Designing a minibinder against Chlamydiota thymidylate kinase

The target is thymidylate kinase from Chlamydiota.

Target sequence: MQEVHKPYEGLFLTIEGGEGSGKTTLVQGVVDALEKRGYTVLRTREPGGTALSERLRELVLSPDIDCSISEKTELFLFLTSRIQHFEEKILPALRRGEVVICERFHDSSIAYQGGARHLGMGYVEELCTLSTEGIQPDCTLFLDLDPKVGRERLETSRGEKIDRLEREPLQFHQEVRQGYLHLADKHHDRISVLDASLSQEEVLKAALSAIESKLLLRPHAT

Starting binder sequence: HSDDDAEILRRLRRRFLALLRKAVDILDAIEANGDDPAALKALLKALQETFEEIDEVADEIFRRR

A model of the two together, with the target as the first chain:
Amino acid sequence: MQEVHKPYEGLFLTIEGGEGSGKTTLVQGVVDALEKRGYTVLRTREPGGTALSERLRELVLSPDIDCSISEKTELFLFLTSRIQHFEEKILPALRRGEVVICERFHDSSIAYQGGARHLGMGYVEELCTLSTEGIQPDCTLFLDLDPKVGRERLETSRGEKIDRLEREPLQFHQEVRQGYLHLADKHHDRISVLDASLSQEEVLKAALSAIESKLLLRPHAT
Amino acid sequence: HSDDDAEILRRLRRRFLALLRKAVDILDAIEANGDDPAALKALLKALQETFEEIDEVADEIFRRR
Repeated sequence: MQEVHKPYEGLFLTIEGGEGSGKTTLVQGVVDALEKRGYTVLRTREPGGTALSERLRELVLSPDIDCSISEKTELFLFLTSRIQHFEEKILPALRRGEVVICERFHDSSIAYQGGARHLGMGYVEELCTLSTEGIQPDCTLFLDLDPKVGRERLETSRGEKIDRLEREPLQFHQEVRQGYLHLADKHHDRISVLDASLSQEEVLKAALSAIESKLLLRPHAT
Repeated sequence: HSDDDAEILRRLRRRFLALLRKAVDILDAIEANGDDPAALKALLKALQETFEEIDEVADEIFRRR
């Protein structure tokens, strides 16, 4: 029963989902719609968003010898990348009153490392919360999709760019999906589940509807 | 006492965040010294030791929550 007083006037949005769920397309549609309404929007992603974080992404996802890193090391690399990205880019934008839309954040680490890597979702969630000093996204859009369909989409559109997490067996991605569904149930006030099997237009409409309800609940900065 | 437990937990949480920020500094140093094998080896060892400390602190925090 604790309300966290947020140290910013902006709106922190995240987009979550398994591989091939259409996150990038949805993010672009949301950015376009919000910019038309006069919002200043920062679009970013995890891992990445800063020069260091992009190099960390390559280190973790490389198919080289270093790919034998432990599950806990993988988690800690993502958390380290996140605090750099959050402190350098995300939080300053939020404090300027901007809307931040980030592809992947805490919920990715919880579903992938906590769930599918079996580190424990509660354990990872606690560490994620601590890493950003209790700051959570204001609204999360989870693009729910059957991992078989997501893999087929990746094979059609990406070929040679499939990273190490994308290459994991289908069982791993089924566990990721179950982790996200668990989080969506636990955090139903923050996480909206979108059916990513629907058309891009239908998914965008549902996303904007979910965002609008969160915008109506927040004090206006101006 | 519960007051002592709360103080211990606050110190552990601050240490956890400080260790993550130390890992950031080590990664920045690795980036800056990629051409020097001896410096890189020392920085990778320091990073590994930092992650071991993070693991110990994280486990303690979780046990106390």

All structures and effects on binding described here are computed predictions, best read as reasonable guesses, and none has been measured.

The first design swaps aspartate 55 to alanine in the binder's second helix, and the predicted effect is neutral. Neither the starting binder nor the variant settles into a reliable position on the target, so there are no contacts to compare. The starting sequence remains the current lead.

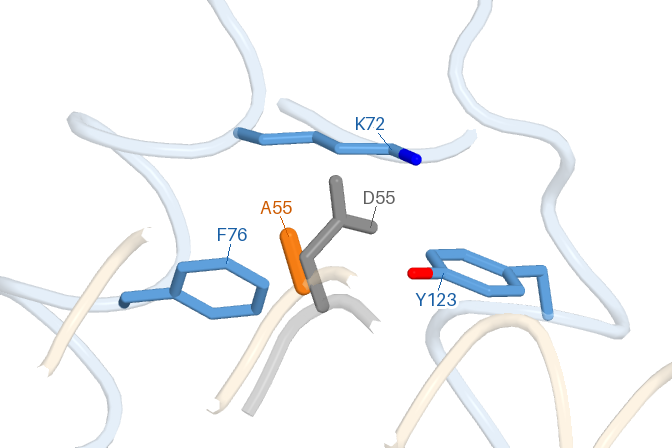
Aspartate 55 to alanine near target Lys72, Phe76 and Tyr123, with the old side chain in gray, the new one in orange and the target's residues in blue. These views use one predicted model apiece and draw its polar contacts as dashes; the description keeps to bonds found in a majority of the models.

Swapping phenylalanine 16 to tyrosine, in the first helix, is predicted to improve binding. The binder now takes up a defined position. Tyr16 rests against target Leu127, Leu130 and Ser131 and forms a hydrogen bond to the backbone of Leu127. Tyrosine keeps an aromatic ring suited to the leucines and adds a hydroxyl, whose directional bond plausibly helps fix the helix in place. This design becomes the current lead.

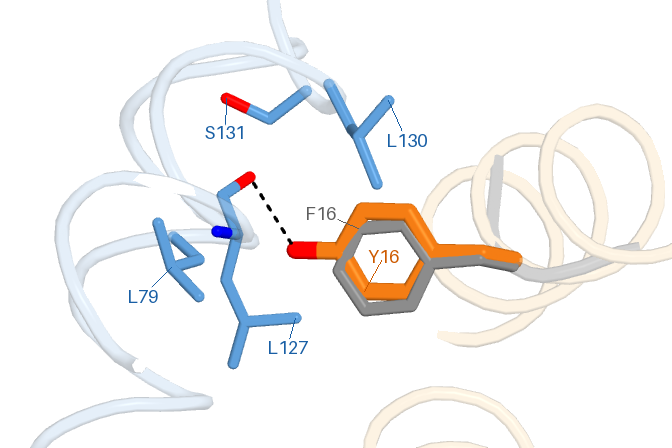
Phenylalanine 16 to tyrosine, with target Leu79, Leu127, Leu130 and Ser131.

Next, phenylalanine 62 goes to threonine near the end of the second helix, with essentially no change in predicted binding. The phenyl ring lies against target Gly122 and Tyr123, while the shorter threonine reaches only Tyr123. Target Glu126 also changes its salt-bridge partner from binder Arg13 to Arg65. A large ring seems dispensable here, but replacing it brings no advantage, and Phe62 stays.

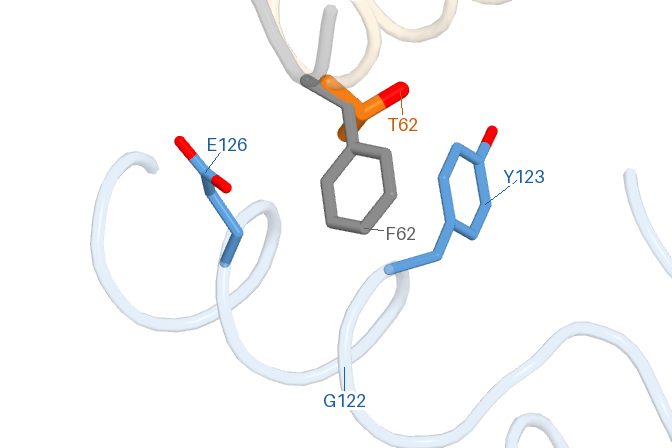
Phenylalanine 62 to threonine, with target Gly122, Tyr123 and Glu126.

With glutamate 31 to leucine in the first helix, predicted binding stays about level. The glutamate's salt bridge to target Arg55 gives way to nonpolar contact with the same arginine, and binder Asp59 gains a hydrogen bond to target Tyr123. Arginine has a hydrocarbon stem as well as a charged tip, which may let it accept either neighbor. The swap is not kept.

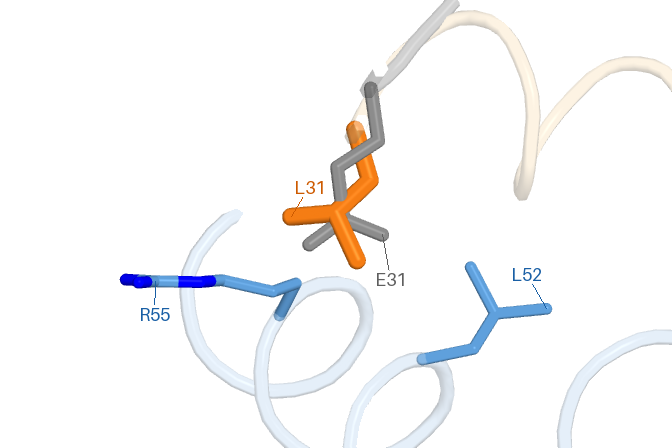
Glutamate 31 to leucine, with target Leu52 and Arg55.

Alanine 58 to glutamate, in the second helix, has a strongly negative predicted effect. The alanine's methyl group sits against target Tyr123 and Leu127, whereas the variant has no dependable placement on the target at all. The likely cause is a charged group pushed into a largely hydrophobic patch, where it would give up water with little in return. The current lead keeps Ala58.

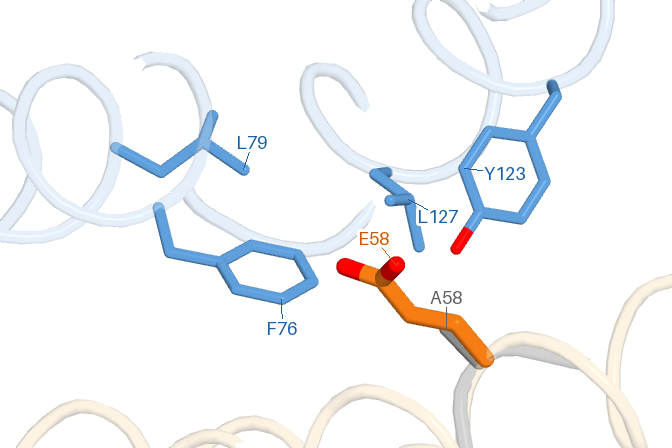
Alanine 58 to glutamate, laid onto the earlier design's pose, with target Phe76, Leu79, Tyr123 and Leu127.

For aspartate 28 to threonine, in the first helix, the predicted effect is positive. The aspartate only grazes target Leu52 and Gln84, and the threonine just brushes Leu52. Binder Arg65 gains a salt bridge to target Glu126, but that bridge also appears in the Thr62 design without net benefit. The contacts therefore explain little, though removing a charge beside a leucine may help. Thr28 joins the current lead.

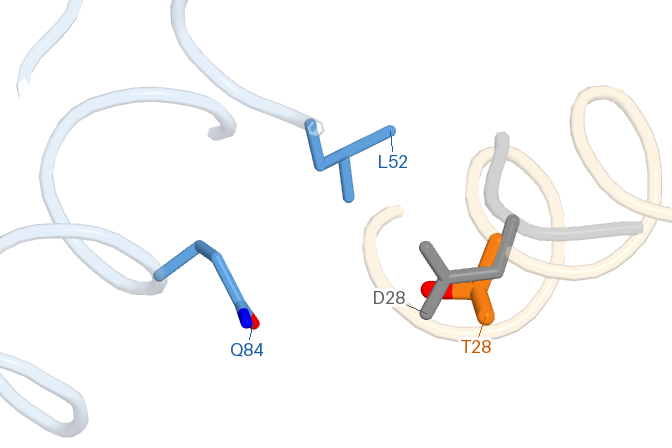
Aspartate 28 to threonine, with target Leu52 and Gln84.

Changing alanine 58 to isoleucine is predicted to impair binding. The larger side chain keeps contact with target Tyr123 and Leu127 and also reaches Phe76, while binder Phe62 picks up target Glu126. However, the salt bridges from binder Arg13, Arg21 and Asp59 to target Glu126, Glu133 and Lys72, respectively, disappear. In this sequence the extra bulk may shift the binder enough to cost more than it gains. The current lead is unchanged.

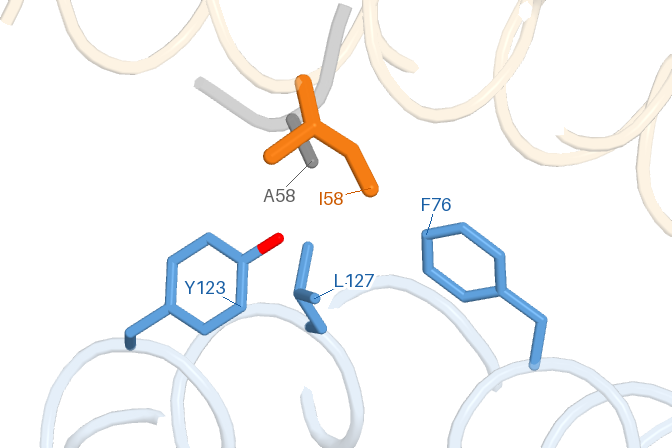
Alanine 58 to isoleucine, with target Phe76, Tyr123 and Leu127.

The next design pairs valine 24 to isoleucine, in the first helix, with aspartate 55 to proline, and the predicted effect is negative. Ile24 adds target Ile83 to the valine's contacts with Thr80 and Gln84. Pro55 still touches target Phe76 but loses the aspartate's packing and salt bridge with Lys72. Binder Tyr16 and Ala58 gain contacts, while Leu17, Leu20 and Leu27 lose some. Proline is a plausible culprit, since it removes a charge and cannot donate a helical backbone hydrogen bond, but the two effects cannot be separated. Neither swap is kept.

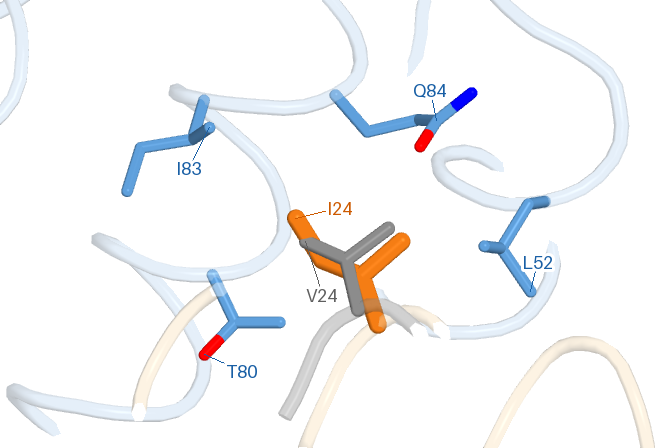
Valine 24 to isoleucine, with target Leu52, Thr80, Ile83 and Gln84.

Arginine 65 to lysine, at the binder's tail, makes little difference to predicted binding. The arginine forms a salt bridge with target Glu126, which the lysine scarcely reaches. This suggests that the bridge contributes little, as is common for a charge pair on a chain end. Arg65 stays.

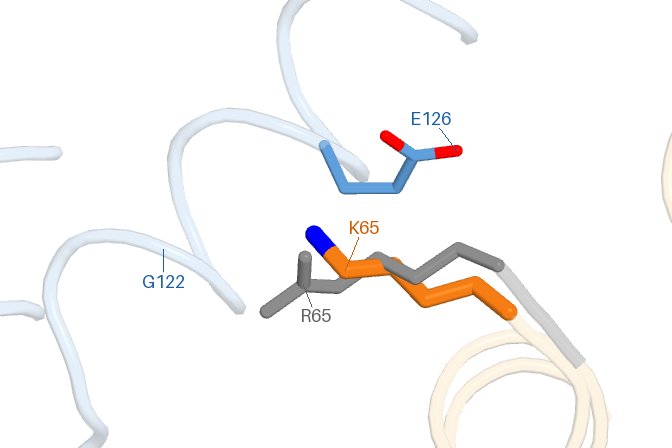
Arginine 65 to lysine, with target Gly122 and Glu126.

A swap of isoleucine 54 to leucine in the second helix is predicted to improve binding. Both side chains lie against target Phe76. Elsewhere, binder Leu20 now meets target Leu79, and binder Asp59 forms a hydrogen bond to target Tyr123. Leucine branches farther from the backbone and favors helices more than isoleucine does, so it may let the binder seat more comfortably. This design is the new current lead.

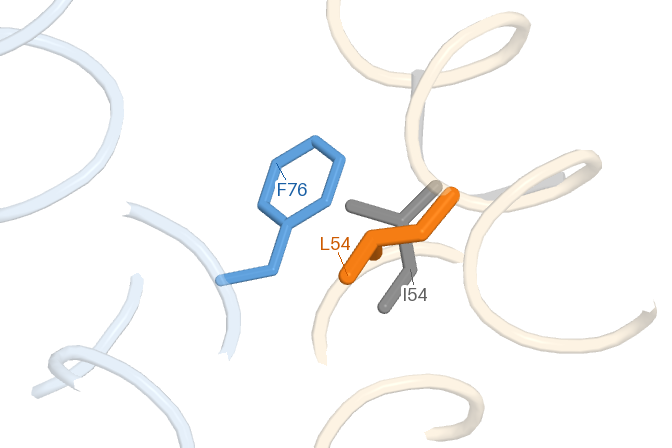
Isoleucine 54 to leucine, with target Phe76.

The predicted effect of glutamate 31 to isoleucine is neutral. As with leucine, the salt bridge to target Arg55 is exchanged for packing against that residue. The position appears to tolerate an acidic or an aliphatic side chain equally well, and Glu31 is retained.

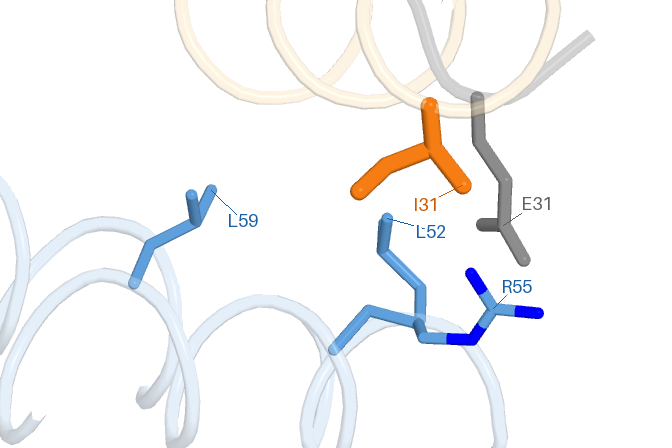
Glutamate 31 to isoleucine, with target Leu52, Arg55 and Leu59.

Valine 24 to alanine together with arginine 64 to asparagine is predicted to impair binding. In the current lead, the valine fits against target Thr80, Ile83 and Gln84, while the alanine makes only glancing contact with Thr80 and Gln84. Position 64, at the end of the second helix, has no lasting contact with the target in either form, though nearby binder Phe62 loses target Gly122. Thinner packing or an altered helix end could be responsible. Both swaps are dropped.

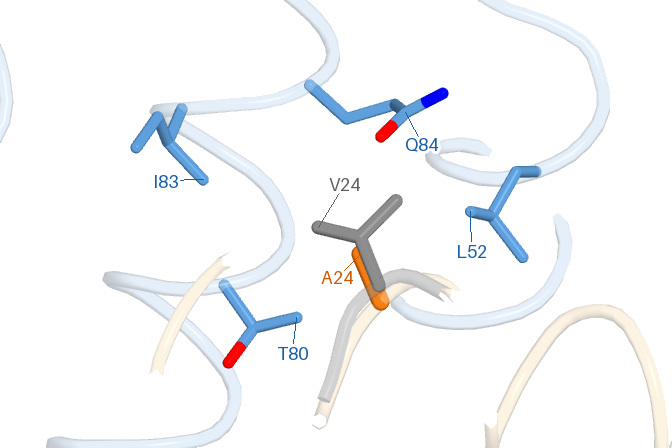
Valine 24 to alanine, with target Leu52, Thr80, Ile83 and Gln84.

Another design combines leucine 17 to valine with valine 24 to alanine, and its predicted effect is negative. Leu17 lies against target Ser131 and Glu133, whereas Val17 only skims Ile83, Leu130 and Glu133. Ala24 likewise trades the valine's firm contacts for faint ones with target Leu52, Thr80 and Gln84. Shortening two side chains on the same face of the first helix may leave it loosely seated, though the share of each is unknown. The current lead stands.

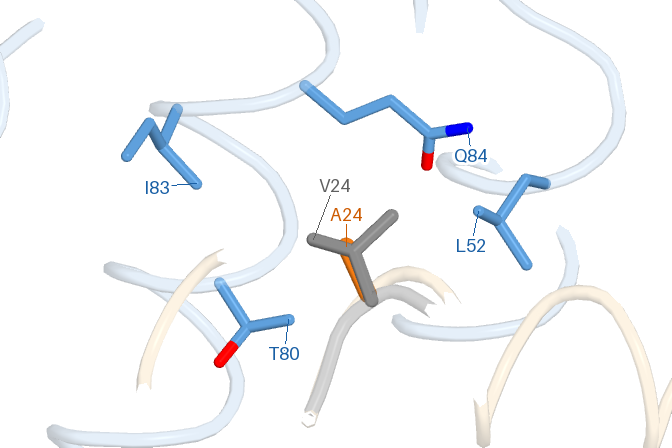
Valine 24 to alanine in the design with Val17, shown with target Leu52, Thr80, Ile83 and Gln84.

Aspartate 25 to arginine, made with alanine 58 to isoleucine, is predicted to improve binding. Position 25, in the first helix, makes no steady contact with the target before or after. Ile58 again adds target Phe76 to Tyr123 and Leu127, and binder Phe62 gains target Glu126. Binder Asp55 stops packing against target Lys72, and binder Asp59 loses its bonds to Lys72 and Tyr123.

Isoleucine alone is unfavorable in the earlier design, but this time the binder Arg13 and Arg21 side chains lose no salt bridges. The neighboring binder Leu54 may accommodate the bulk better, or Arg25 may help through the binder's charge balance or helix stability. The contacts do not decide between these readings. Both swaps enter the current lead.

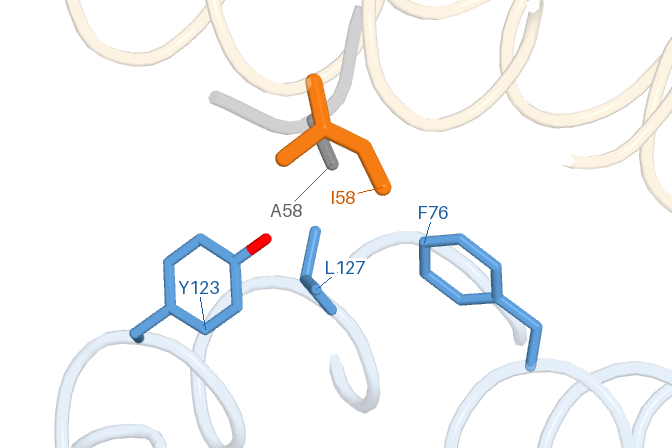
Alanine 58 to isoleucine in the design with Arg25, shown with target Phe76, Tyr123 and Leu127.

When valine 24 to alanine is paired with leucine 44 to valine, the predicted effect is positive. Ala24 keeps contact with target Gln84 but gives up Thr80. Val44, in the second helix, lightly touches target Val60, where the leucine has no steady contact. Binder Thr28 gains a hydrogen bond to target Gln84, and binder Leu27 loses target Leu56. The smaller residues may allow a small resettling that brings Thr28 within reach. Since both earlier designs with Ala24 fare worse, the gain belongs to this pair in this setting and cannot be assigned to alanine alone. Both swaps are carried forward.

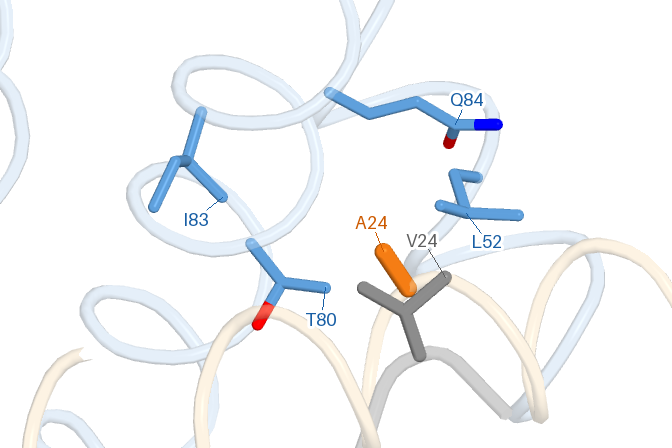
Valine 24 to alanine in the design with Val44, shown with target Leu52, Thr80, Ile83 and Gln84.

Isoleucine 58 to proline is predicted to impair binding severely. Proline touches the same target residues, Phe76, Tyr123 and Leu127, so the explanation probably lies in its strain on the second helix. Binder Ala24, Leu27 and Asp55 lose their contacts with target Gln84, Leu77 and Phe76, respectively. New salt bridges from binder Arg13 and Asp59, and renewed contact between binder Leu27 and target Leu56, do not compensate. Ile58 stays.

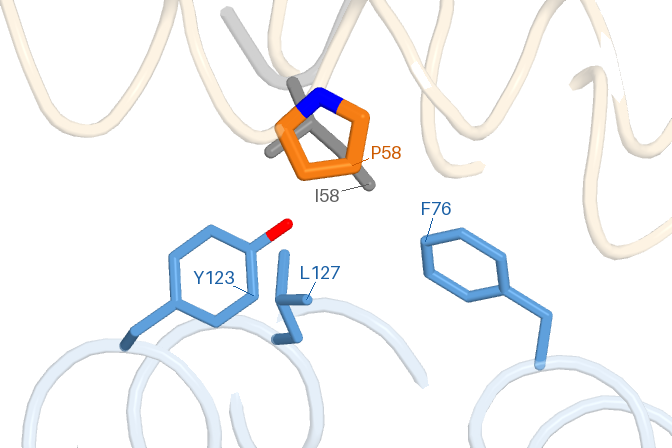
Isoleucine 58 to proline, with target Phe76, Tyr123 and Leu127.

The best design overall carries Tyr16, Ala24, Arg25, Thr28, Val44, Leu54 and Ile58. Its predicted binding is far better than that of the starting sequence, and its interface is modelled with confidence.

Final binder sequence: HSDDDAEILRRLRRRYLALLRKAARILTAIEANGDDPAALKALVKALQETFEELDEVIDEIFRRR

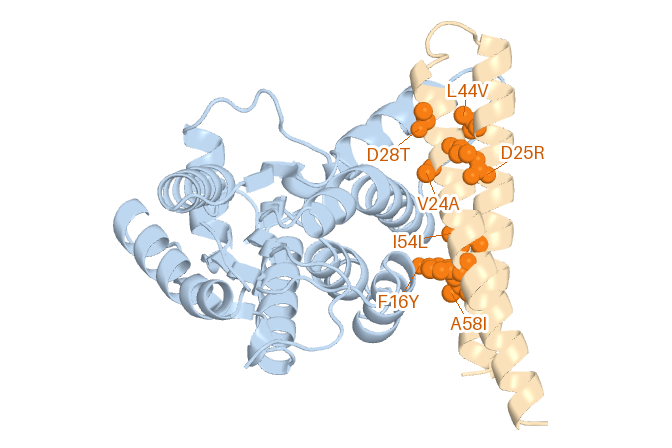
The whole final complex, with the target in pale blue, the binder in pale orange and the side chains that differ from the start as orange spheres.

For this target, the predictions favor two unbroken helices laid across a largely hydrophobic surface. On the binder's first helix, they favor tyrosine at 16, which combines packing with a hydrogen bond to the backbone of target Leu127. Leucines at 17, 20 and 27 cover the target from Ser131 and Glu133, across Leu79 and Ile83, to Leu52, Leu77 and Thr80. Threonine is preferred to aspartate at 28, near target Gln84, while the best size at 24 seems to depend on the rest of the sequence.

On the second helix, binder Phe51, Leu54 and Ile58 gather around target Phe76, with Ile58 and Phe62 covering target Tyr123 and Leu127. Leucine is preferred to isoleucine at 54. Position 58 calls for a nonpolar, helix-compatible side chain, with isoleucine favored only in the company of Leu54 and Arg25. Binder Arg21 and Asp55 supply charge partners for target Glu87 and Lys72, while positions 31, 62 and 65 tolerate the alternatives tried. The predictions argue most strongly against glutamate or proline at 58, and less firmly against proline at 55 or shortening 17 and 24 together.